# Designing a minibinder against SarR

A phenylalanine ends the target chain and sits at one edge of a largely helical binding site. The target is SarR, a staphylococcal accessory regulator.

Target sequence: MEKFAVKDMKELMVISYTSKYLQSTIKREYNLTYEELFILTFIHGSRRPSYNVKDIIRASEFKPYYITKALQKLKELGFLSKKRNEQDERTVIVEVSKPQYRKMDALFEKIEKLF

Starting binder, with 77 residues and three helices: SPELERMARLAEDLARERIALDNPHFNYFAFMLRLAFKRARRLYLEGSGEAELAIEQFHIIHEVYRRWAEAFRRAHQ

Here is the predicted structure of the unmutated complex.
């Protein structure tokens, strides 16, 4: 990750406080964790029909467990599907259909109304 | 309010950055900035005494994100 840096304690505290406030509100109302929101914002912004899980993990720099756990929850909530690559069973592909994108759009609209 | 309109444009500009499309951290922070704007706007329109603080918080977050995005672009040109 290229140079994410704050200039002073004020910037650090504002970012930390604001992030905590927004995330706890969303967690309370929708039971979504940071990792789930992180993945949702990535998928929602990218708009692709499929994603290689390994690429998501690498780009996030999170430990694989946190990403795979969050993806499983999002699948259970109905936002995406998972399958193994036909040519490499160790490769997991996330698929997002048009109806699933519409569900995701509706969720983001509701989240924005909280604030 | 001219200030709220400027803040809305700043948040929208970040959402349209191609860096956000390719980097999940930028996507998340663009989302957080958009929510910070929504909160500041609501507090302002409600006449809340917290509106001024929420506006300041938005600008601080935007400034940090802008510096980060610029550093990322320089490193990946």
């Amino acid at each position: 990750m290229e140079k994410f840096a704050v200039k002073d304690m004020k910037e650090l505290m504002v970012i930390s406080y604001t992030s905590k406030y927004l995330q706890s509100t969303i967690k309370r109302e929708y039971n979504l964790t940071y990792e789930e929101l992180f993945i949702l914002t990535f998928i929602h912004g990218s708009r692709r029909p499929s994603y290689n899980v390994k690429d998501i993990i690498r780009a996030s720099e999170f430990k694989p467990y946190y990403i795979t756990k969050a993806l499983q929850k999002l699948k259970e909530l109905g936002f995406l599907s998972k399958k193994r690559n036909e040519q490499d069973e160790r490769t997991v592909i996330v698929e997002v259909s048009k109806p699933q994108y519409r569900k995701m759009d509706a969720l983001f609209e509701k989240i924005e109304k909280l604030f | 309010s001219p200030e709220l309109e400027r803040m809305a444009r700043l948040a929208e500009d970040l959402a349209r950055e191609r860096i956000a499309l390719d980097n999940p951290h930028f996507n998340y922070f663009a989302f957080m900035l958009r929510l910070a704007f929504k909160r500041a706007r609501r507090l302002y329109l409600e006449g809340s005494g917290e509106a001024e603080l929420a506006i300041e918080q938005f600008h601080i977050i935007h400034e940090v994100y802008r510096r980060w995005a610029e550093a990322f672009r320089r490193a990946h040109q």

The structures are computed, and every effect on binding is a judgment drawn from the modelled interface, with nothing measured. Each candidate is built on the best design so far, the reference, and its swaps carry forward only if it becomes the new reference. Swapped residues always belong to the binder, and the partners they touch belong to SarR.

## Around target Phe42 and Val14

Problem: What follows from tyrosine in place of Pro24, threonine in place of Ile61 and lysine in place of Phe72? Pro24 meets Phe38, Phe42 and Ala59, Ile61 meets Thr18, and Phe72 meets Glu2.

Solution: Predicted affinity holds steady. Tyr24 keeps Phe42 and Ala59, Thr61 only grazes SarR and Lys72 loses contact, suggesting some latitude at these positions.

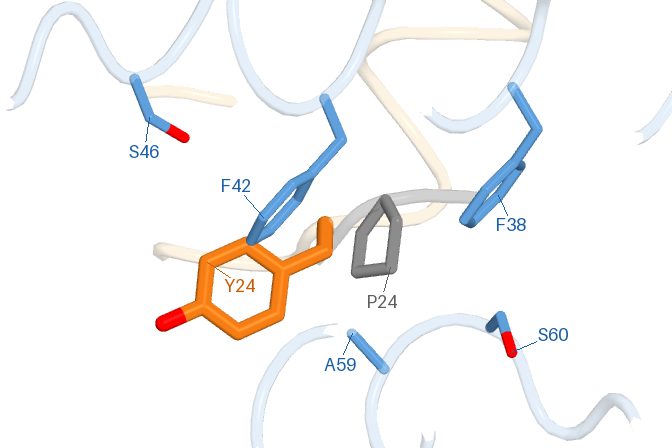
Tyrosine (orange) in place of Pro24 (gray), near target Phe38, Phe42 and Ala59 (blue). Dashes in these pictures mark polar contacts in a single prediction; the text goes by what most predictions agree on, which may be fewer bonds.

Problem: What about arginine in place of Glu17, glutamine in place of Phe29, glutamate in place of Leu53 and valine in place of Ile60? Only Phe29 (against Phe4) and Ile60 (against Lys10, Glu11 and Val14) have steady partners.

Solution: The set is predicted to be tolerated. Gln29 releases Phe4, apparently a dispensable contact, while Val60 still covers Glu11 and Val14.

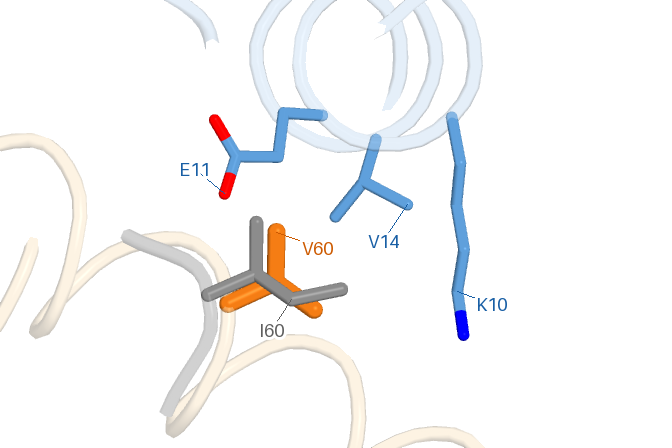
Valine in place of Ile60, near target Lys10, Glu11 and Val14.

Problem: How does serine fare in place of Asn27, which brushes Thr41, Phe42 and Gly45?

Solution: Predicted affinity rises, making this the reference. Ser27 rests against Phe42, and its smaller side chain probably lets the binder's second helix settle more snugly.

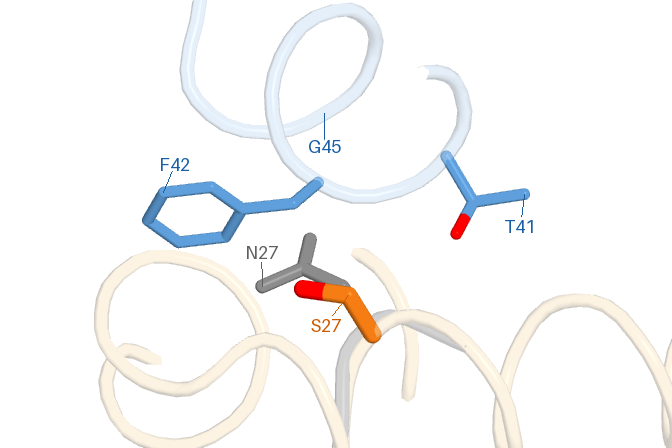
Serine in place of Asn27, near target Thr41, Phe42 and Gly45.

## The binder's central helix and its flanks

Problem: What comes of glutamine in place of Leu21, valine in place of Asn23, serine in place of Tyr28 and phenylalanine in place of Arg42? Leu21's backbone hydrogen-bonds to Ser46, Asn23 grazes Phe42, Tyr28 lies against Tyr34, Leu37 and Phe38, and Arg42 hydrogen-bonds to Phe115's backbone.

Solution: Predicted affinity falls sharply. The binder shifts, and none of the new residues holds a contact. Losing Tyr28's ring from its nonpolar patch is a plausible cause, though not an isolated one.

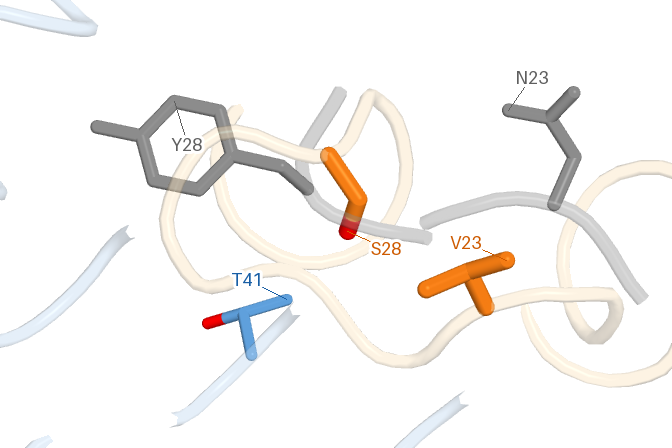
Serine in place of Tyr28 and valine in place of Asn23, near target Thr41, with the old binder overlaid on the new pose.

Problem: What about leucine in place of Phe29, valine in place of Ile61 and glycine in place of Ala71? Phe29 touches Phe4 and Ile15, Ile61 touches Val14 and Thr18, and Ala71 touches Glu2.

Solution: The calculation sees little difference. Leu29 and Gly71 disengage, while Val61 meets Ile15 and Thr18, presumably preserving enough nonpolar contact.

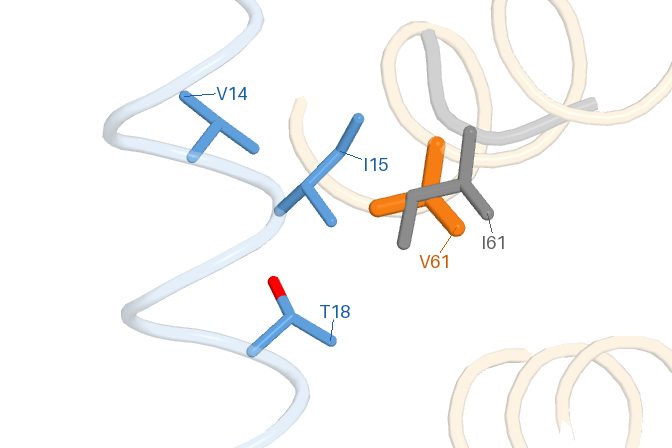
Valine in place of Ile61, near target Val14, Ile15 and Thr18.

Problem: What happens with tyrosine in place of Asp22, histidine in place of Lys38, lysine in place of Ile60 and glutamate in place of Ala71? Asp22 forms a salt bridge with Arg48, Lys38 meets Phe115, Ile60 spans Lys10, Glu11 and Val14, and Ala71 meets Glu2.

Solution: This is expected to be a much weaker binder. His38 hydrogen-bonds to Glu112, but the Arg48 bridge disappears and Lys60 keeps only Val14. The lost charge pair and a positive charge near target Lys10 may both contribute.

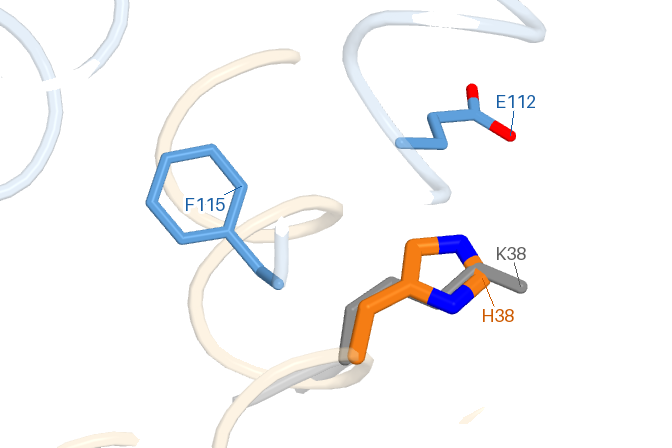
Histidine in place of Lys38, near target Glu112 and Phe115.

Problem: What of phenylalanine in place of Arg34, glutamate in place of Arg42 and arginine in place of Phe72? Arg34 pairs with Glu112, Arg42 holds Phe115, and Phe72 skims Met1 and Glu2.

Solution: The calculation strongly disfavors it. Phe34 reaches Phe115 and Arg72 pairs with Glu2, but both original arginine links vanish. SarR's acidic chain end probably prefers positive neighbors.

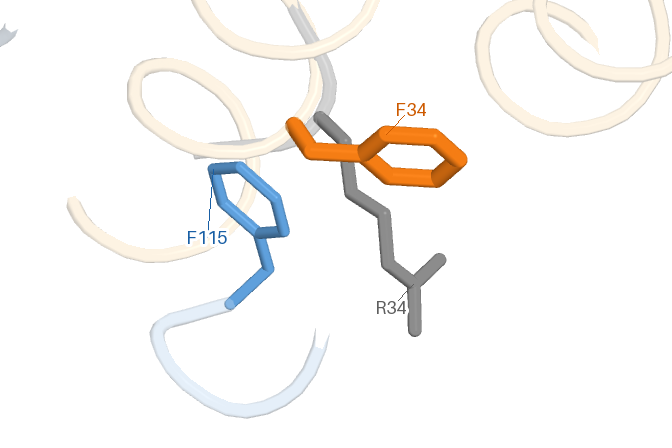
Phenylalanine in place of Arg34, near target Phe115, with the old binder overlaid on the new pose.

Problem: How do leucine in place of Phe29, isoleucine in place of Met32 and serine in place of Ala36 fare? Phe29 meets Phe4 and Ile15, Met32 meets Thr18, Ser19 and Leu22, and Ala36 has no partner.

Solution: Predicted affinity is essentially unchanged. Of the three, only Ile32 touches SarR, at Leu22, which may be all the nonpolar contact this position needs.

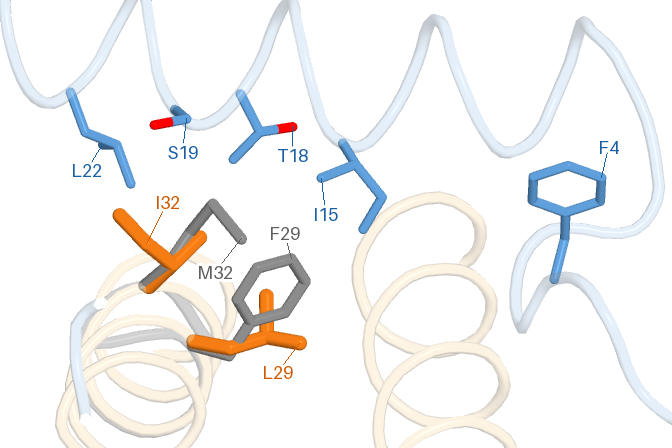
Isoleucine in place of Met32 and leucine in place of Phe29, near target Phe4, Ile15 and Leu22.

Problem: What follows from aspartate in place of Leu35, alanine in place of Ile61 and leucine in place of Phe72? Leu35 nestles among Leu22, Glu112 and Phe115, Ile61 meets Val14 and Thr18, and Phe72 skims Met1 and Glu2.

Solution: Predicted affinity falls steeply. Asp35 lies against Tyr21, Leu22 and Phe115, while Ala61 and Leu72 hardly reach SarR. Burying a charge among nonpolar side chains is probably costly, though shrinking position 61 may contribute.

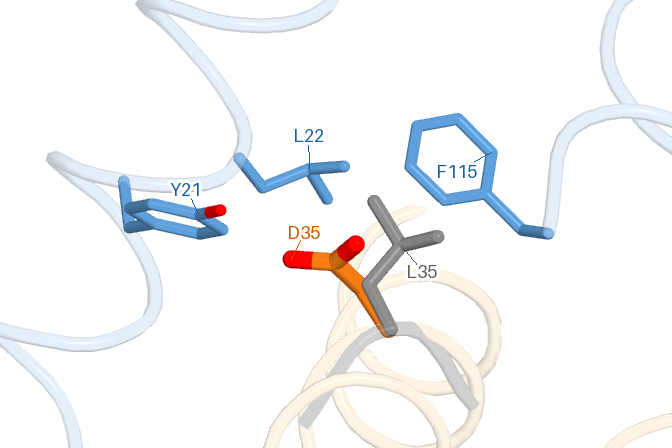
Aspartate in place of Leu35, near target Tyr21, Leu22 and Phe115, with the old binder overlaid on the new pose.

## The target's N-terminal stretch

Problem: Does glycine in place of Ala71, which touches Glu2, matter on its own?

Solution: It is predicted to be tolerated. The Glu2 contact goes, so it probably contributes little.

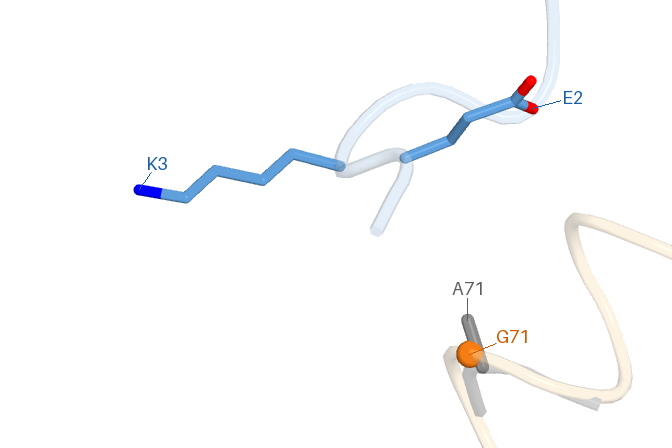
Glycine in place of Ala71, near target Glu2 and Lys3.

Problem: What about glutamate in place of Ala20, aspartate in place of Asn23, valine in place of Ala36 and threonine in place of Ile61? Ala20 and Asn23 graze Phe42, Ala36 has no partner, and Ile61 meets Val14 and Thr18.

Solution: The calculation has no clear preference. Thr61 meets Ile15, perhaps because it is branched like isoleucine, and the others make glancing contact at most.

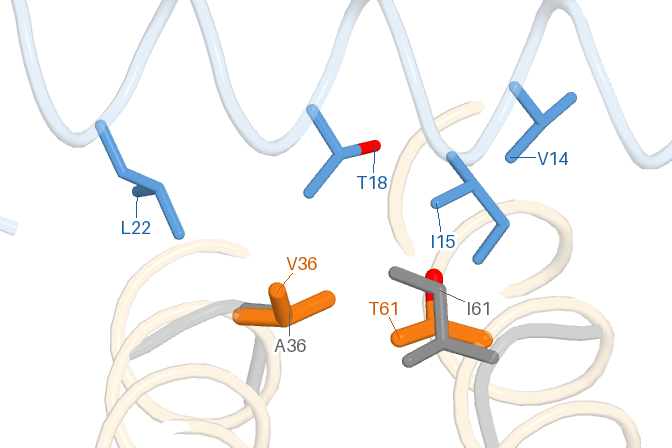
Threonine in place of Ile61 and valine in place of Ala36, near target Ile15, Thr18 and Leu22.

Problem: What comes of serine in place of Lys38, aspartate in place of Glu56, phenylalanine in place of Trp68 and histidine in place of Phe72? The first three touch Phe115, Lys10 and Phe4 respectively, and Phe72 skims Met1 and Glu2.

Solution: Predicted affinity stays level. Ser38 keeps Phe115, Phe68 moves to Ala5 and Val6, and Asp56 and His72 lack partners. The salt bridge to Lys10 thus appears expendable.

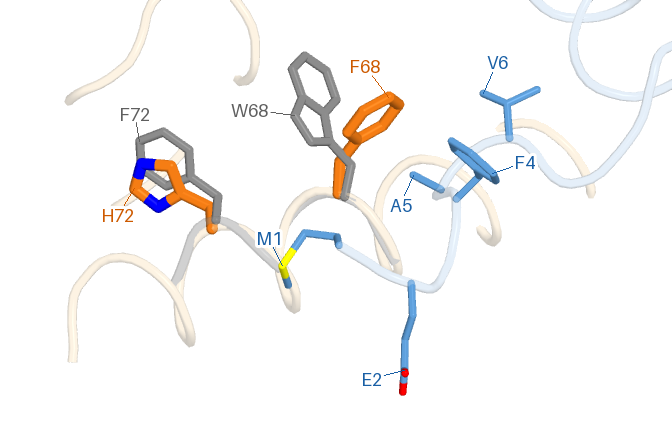
Phenylalanine in place of Trp68 and histidine in place of Phe72, near target Glu2, Phe4, Ala5 and Val6.

## Around target Leu22

Problem: What happens with methionine in place of Ala20, threonine in place of Ser27 and phenylalanine in place of Leu35? Ala20 grazes Phe42, Ser27 rests on it, and Leu35 meets Leu22, Glu112 and Phe115.

Solution: A weaker binder is expected. Met20 has no partner, Thr27 moves to Thr41, and Phe35 trades Leu22 and Glu112 for Thr18 and Tyr21. Extra bulk at 27 or 35 may unseat the helix.

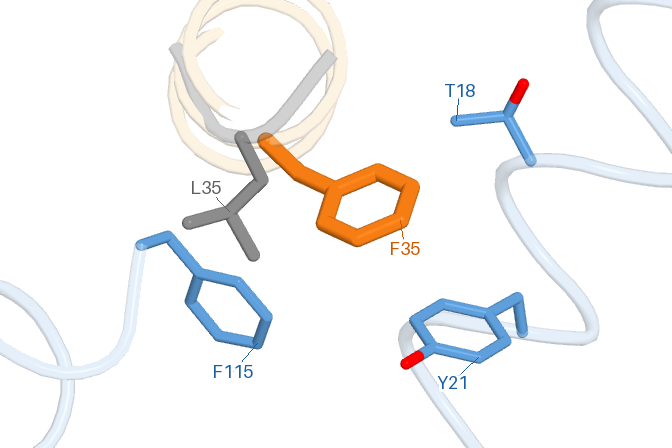
Phenylalanine in place of Leu35, near target Thr18, Tyr21 and Phe115, with the old binder overlaid on the new pose.

Problem: What of valine in place of His25, tryptophan in place of Met32 and phenylalanine in place of Gln57? His25 touches Phe38 and hydrogen-bonds to Ser60's backbone, Met32 meets Thr18, Ser19 and Leu22, and Gln57 meets Val14.

Solution: The set is predicted to be very damaging. Val25 loses the hydrogen bond, Trp32 extends to Gln23 and Ile26, and Phe57 adds Tyr17. The missing bond or crowding by tryptophan could be responsible.

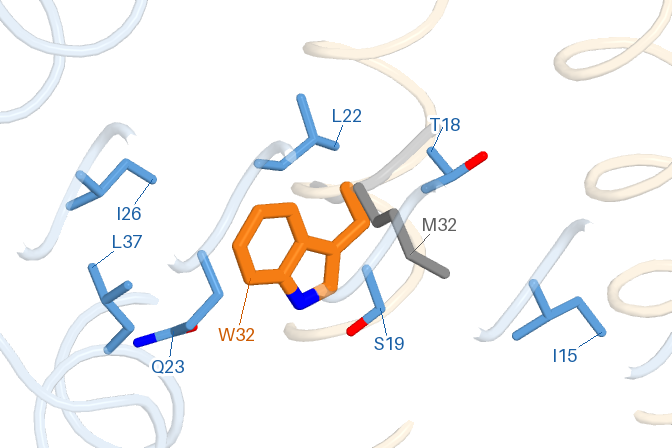
Tryptophan in place of Met32, near target Leu22, Gln23 and Ile26.

## Target Ile15 and the rim of the site

Problem: How do leucine in place of Arg18, valine in place of Ile61 and glycine in place of Ala71 fare? Arg18 has no steady partner, Ile61 meets Val14 and Thr18, and Ala71 meets Glu2.

Solution: The calculation favors this candidate, which becomes the reference. Val61 meets Ile15 and Thr18, Gly71 grazes Lys3, and binder Tyr28 gains a backbone hydrogen bond to target Thr41. The swaps at 61 and 71 appear in earlier neutral candidates, hinting at a role for Leu18, but it lacks target contacts, so any effect is presumably indirect.

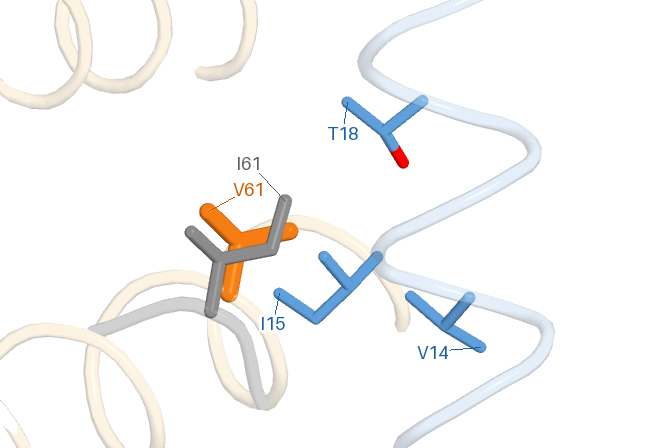
Valine in place of Ile61, near target Val14, Ile15 and Thr18.

Problem: What does proline do in place of Gly49, a loop residue with no target partner?

Solution: Predicted affinity hardly moves. Pro49 also stays clear of SarR, and the loop seems to accept its rigid ring.

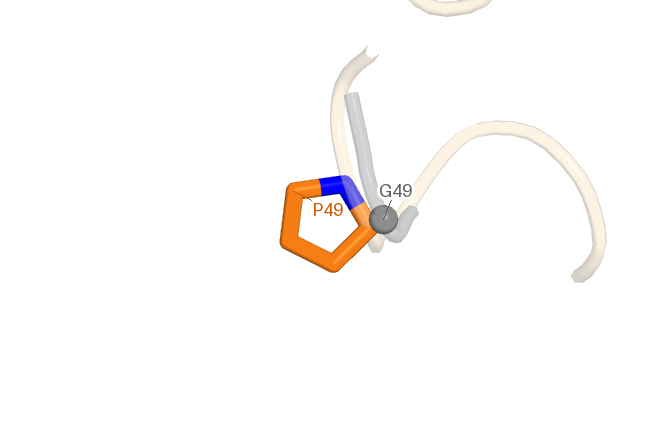
Proline in place of Gly49, with no target residue close enough to draw.

Problem: What follows from valine in place of Asn23, serine in place of Gln57 and lysine in place of Val61? Asn23 brushes Phe42 and Ala59, Gln57 meets Val14, and Val61 meets Ile15 and Thr18.

Solution: Predicted affinity falls. Val23 and Ser57 only skim SarR, while Lys61 keeps Ile15 and hydrogen-bonds to Thr18 and Ser19. Those bonds may not repay the cost of stripping water from a charge.

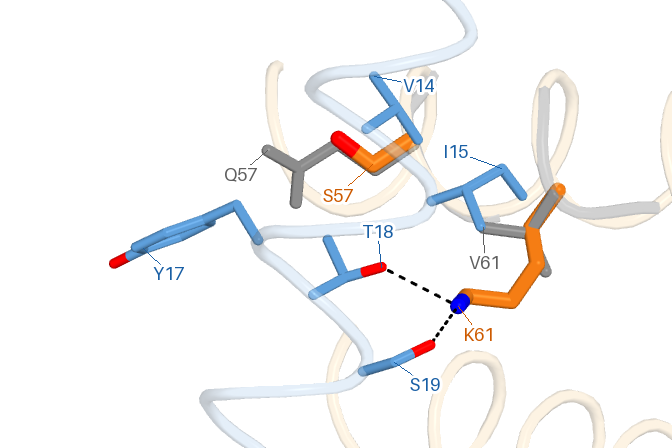
Lysine in place of Val61 and serine in place of Gln57, near target Val14, Ile15, Thr18 and Ser19.

Problem: What about arginine in place of Lys38, lysine in place of Tyr44, arginine in place of Glu50 and glutamate in place of Leu53? Only Lys38 has steady partners, Glu112 and Phe115.

Solution: This is expected to be a stronger binder and becomes the reference. Arg38 keeps both partners and adds a hydrogen bond to Glu112's backbone, Arg50 brushes Tyr17, and the others stay clear. The new bond is a plausible reason, though no candidate isolates it.

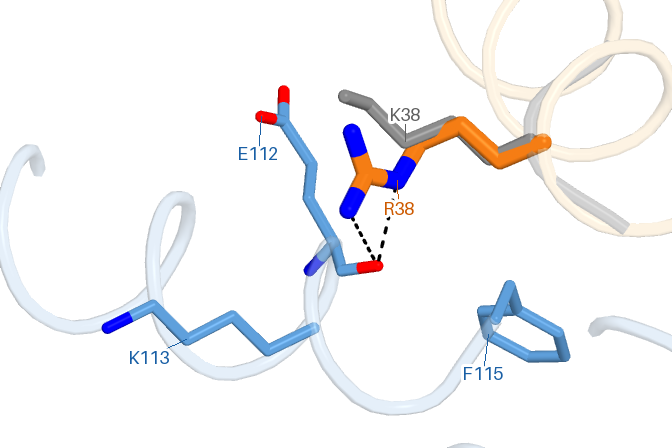
Arginine in place of Lys38, near target Glu112, Lys113 and Phe115.

Problem: What comes of tyrosine in place of Val64, lysine in place of Arg67 and methionine in place of Phe72? Val64 meets Glu11 and Ile15, Arg67 forms a salt bridge with Glu11, and Phe72 now has no partner.

Solution: The calculation disfavors it. Tyr64 keeps only Ile15, and neither Lys67 nor Met72 holds a contact. The bulky ring or the lost bridge may loosen the binder's third helix from SarR.

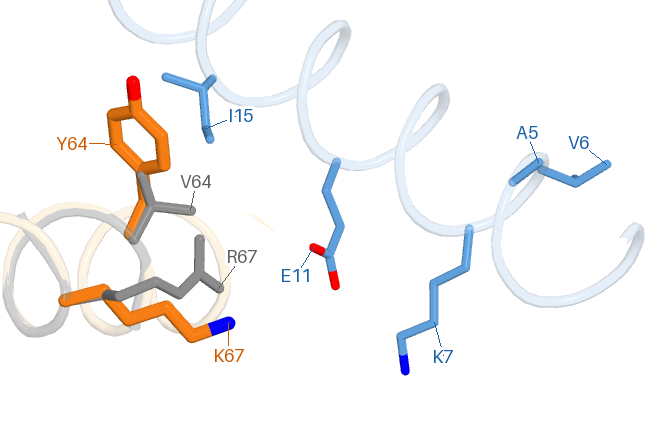
Tyrosine in place of Val64 and lysine in place of Arg67, near target Glu11 and Ile15.

## The whole interface

The best design carries Leu18, Ser27, Arg38, Lys44, Arg50, Glu53, Val61 and Gly71. It is expected to be a much stronger binder than the starting design, and its interface is modelled with confidence.

Final sequence: SPELERMARLAEDLARELIALDNPHFSYFAFMLRLAFRRARRLKLEGSGRAEEAIEQFHIVHEVYRRWAEGFRRAHQ

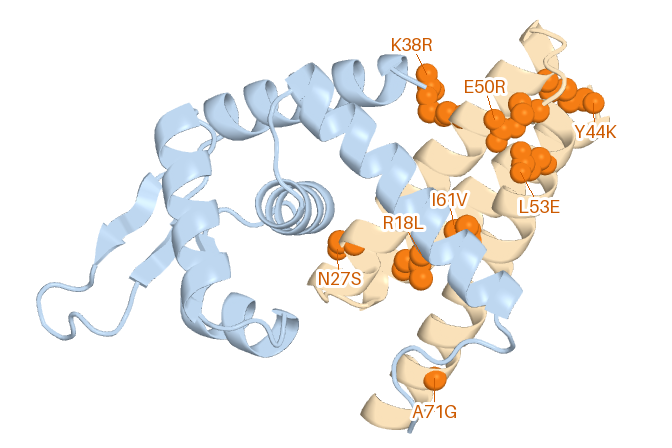
The final complex, with SarR pale blue, the binder pale orange and side chains that differ from the start as orange spheres.

The predictions favor a nonpolar core on the binder's second helix: Tyr28 and Phe31 around target Leu37, and medium-sized aliphatic side chains at 32 and 35 against target Leu22. A small serine at 27, facing target Phe42, is the only swap predicted to be advantageous on its own. On the third helix, compact branched residues at 60, 61 and 64 suit target Val14 and Ile15.

Around this core, the favored designs keep polar links from binder Asp22 to target Arg48, His25 to Ser60 and Arg67 to Glu11. The best also sets arginines at 34, 38 and 42 against target Glu112 and Phe115. Binder positions 29, 49 and 71 appear forgiving.

The predictions argue against charges at 35, 60 or 61, large rings at 32, 35 or 64, trimming Tyr28, and removing those polar links. Each of these warnings rests on candidates with several swaps, so the blame on any one position remains an inference.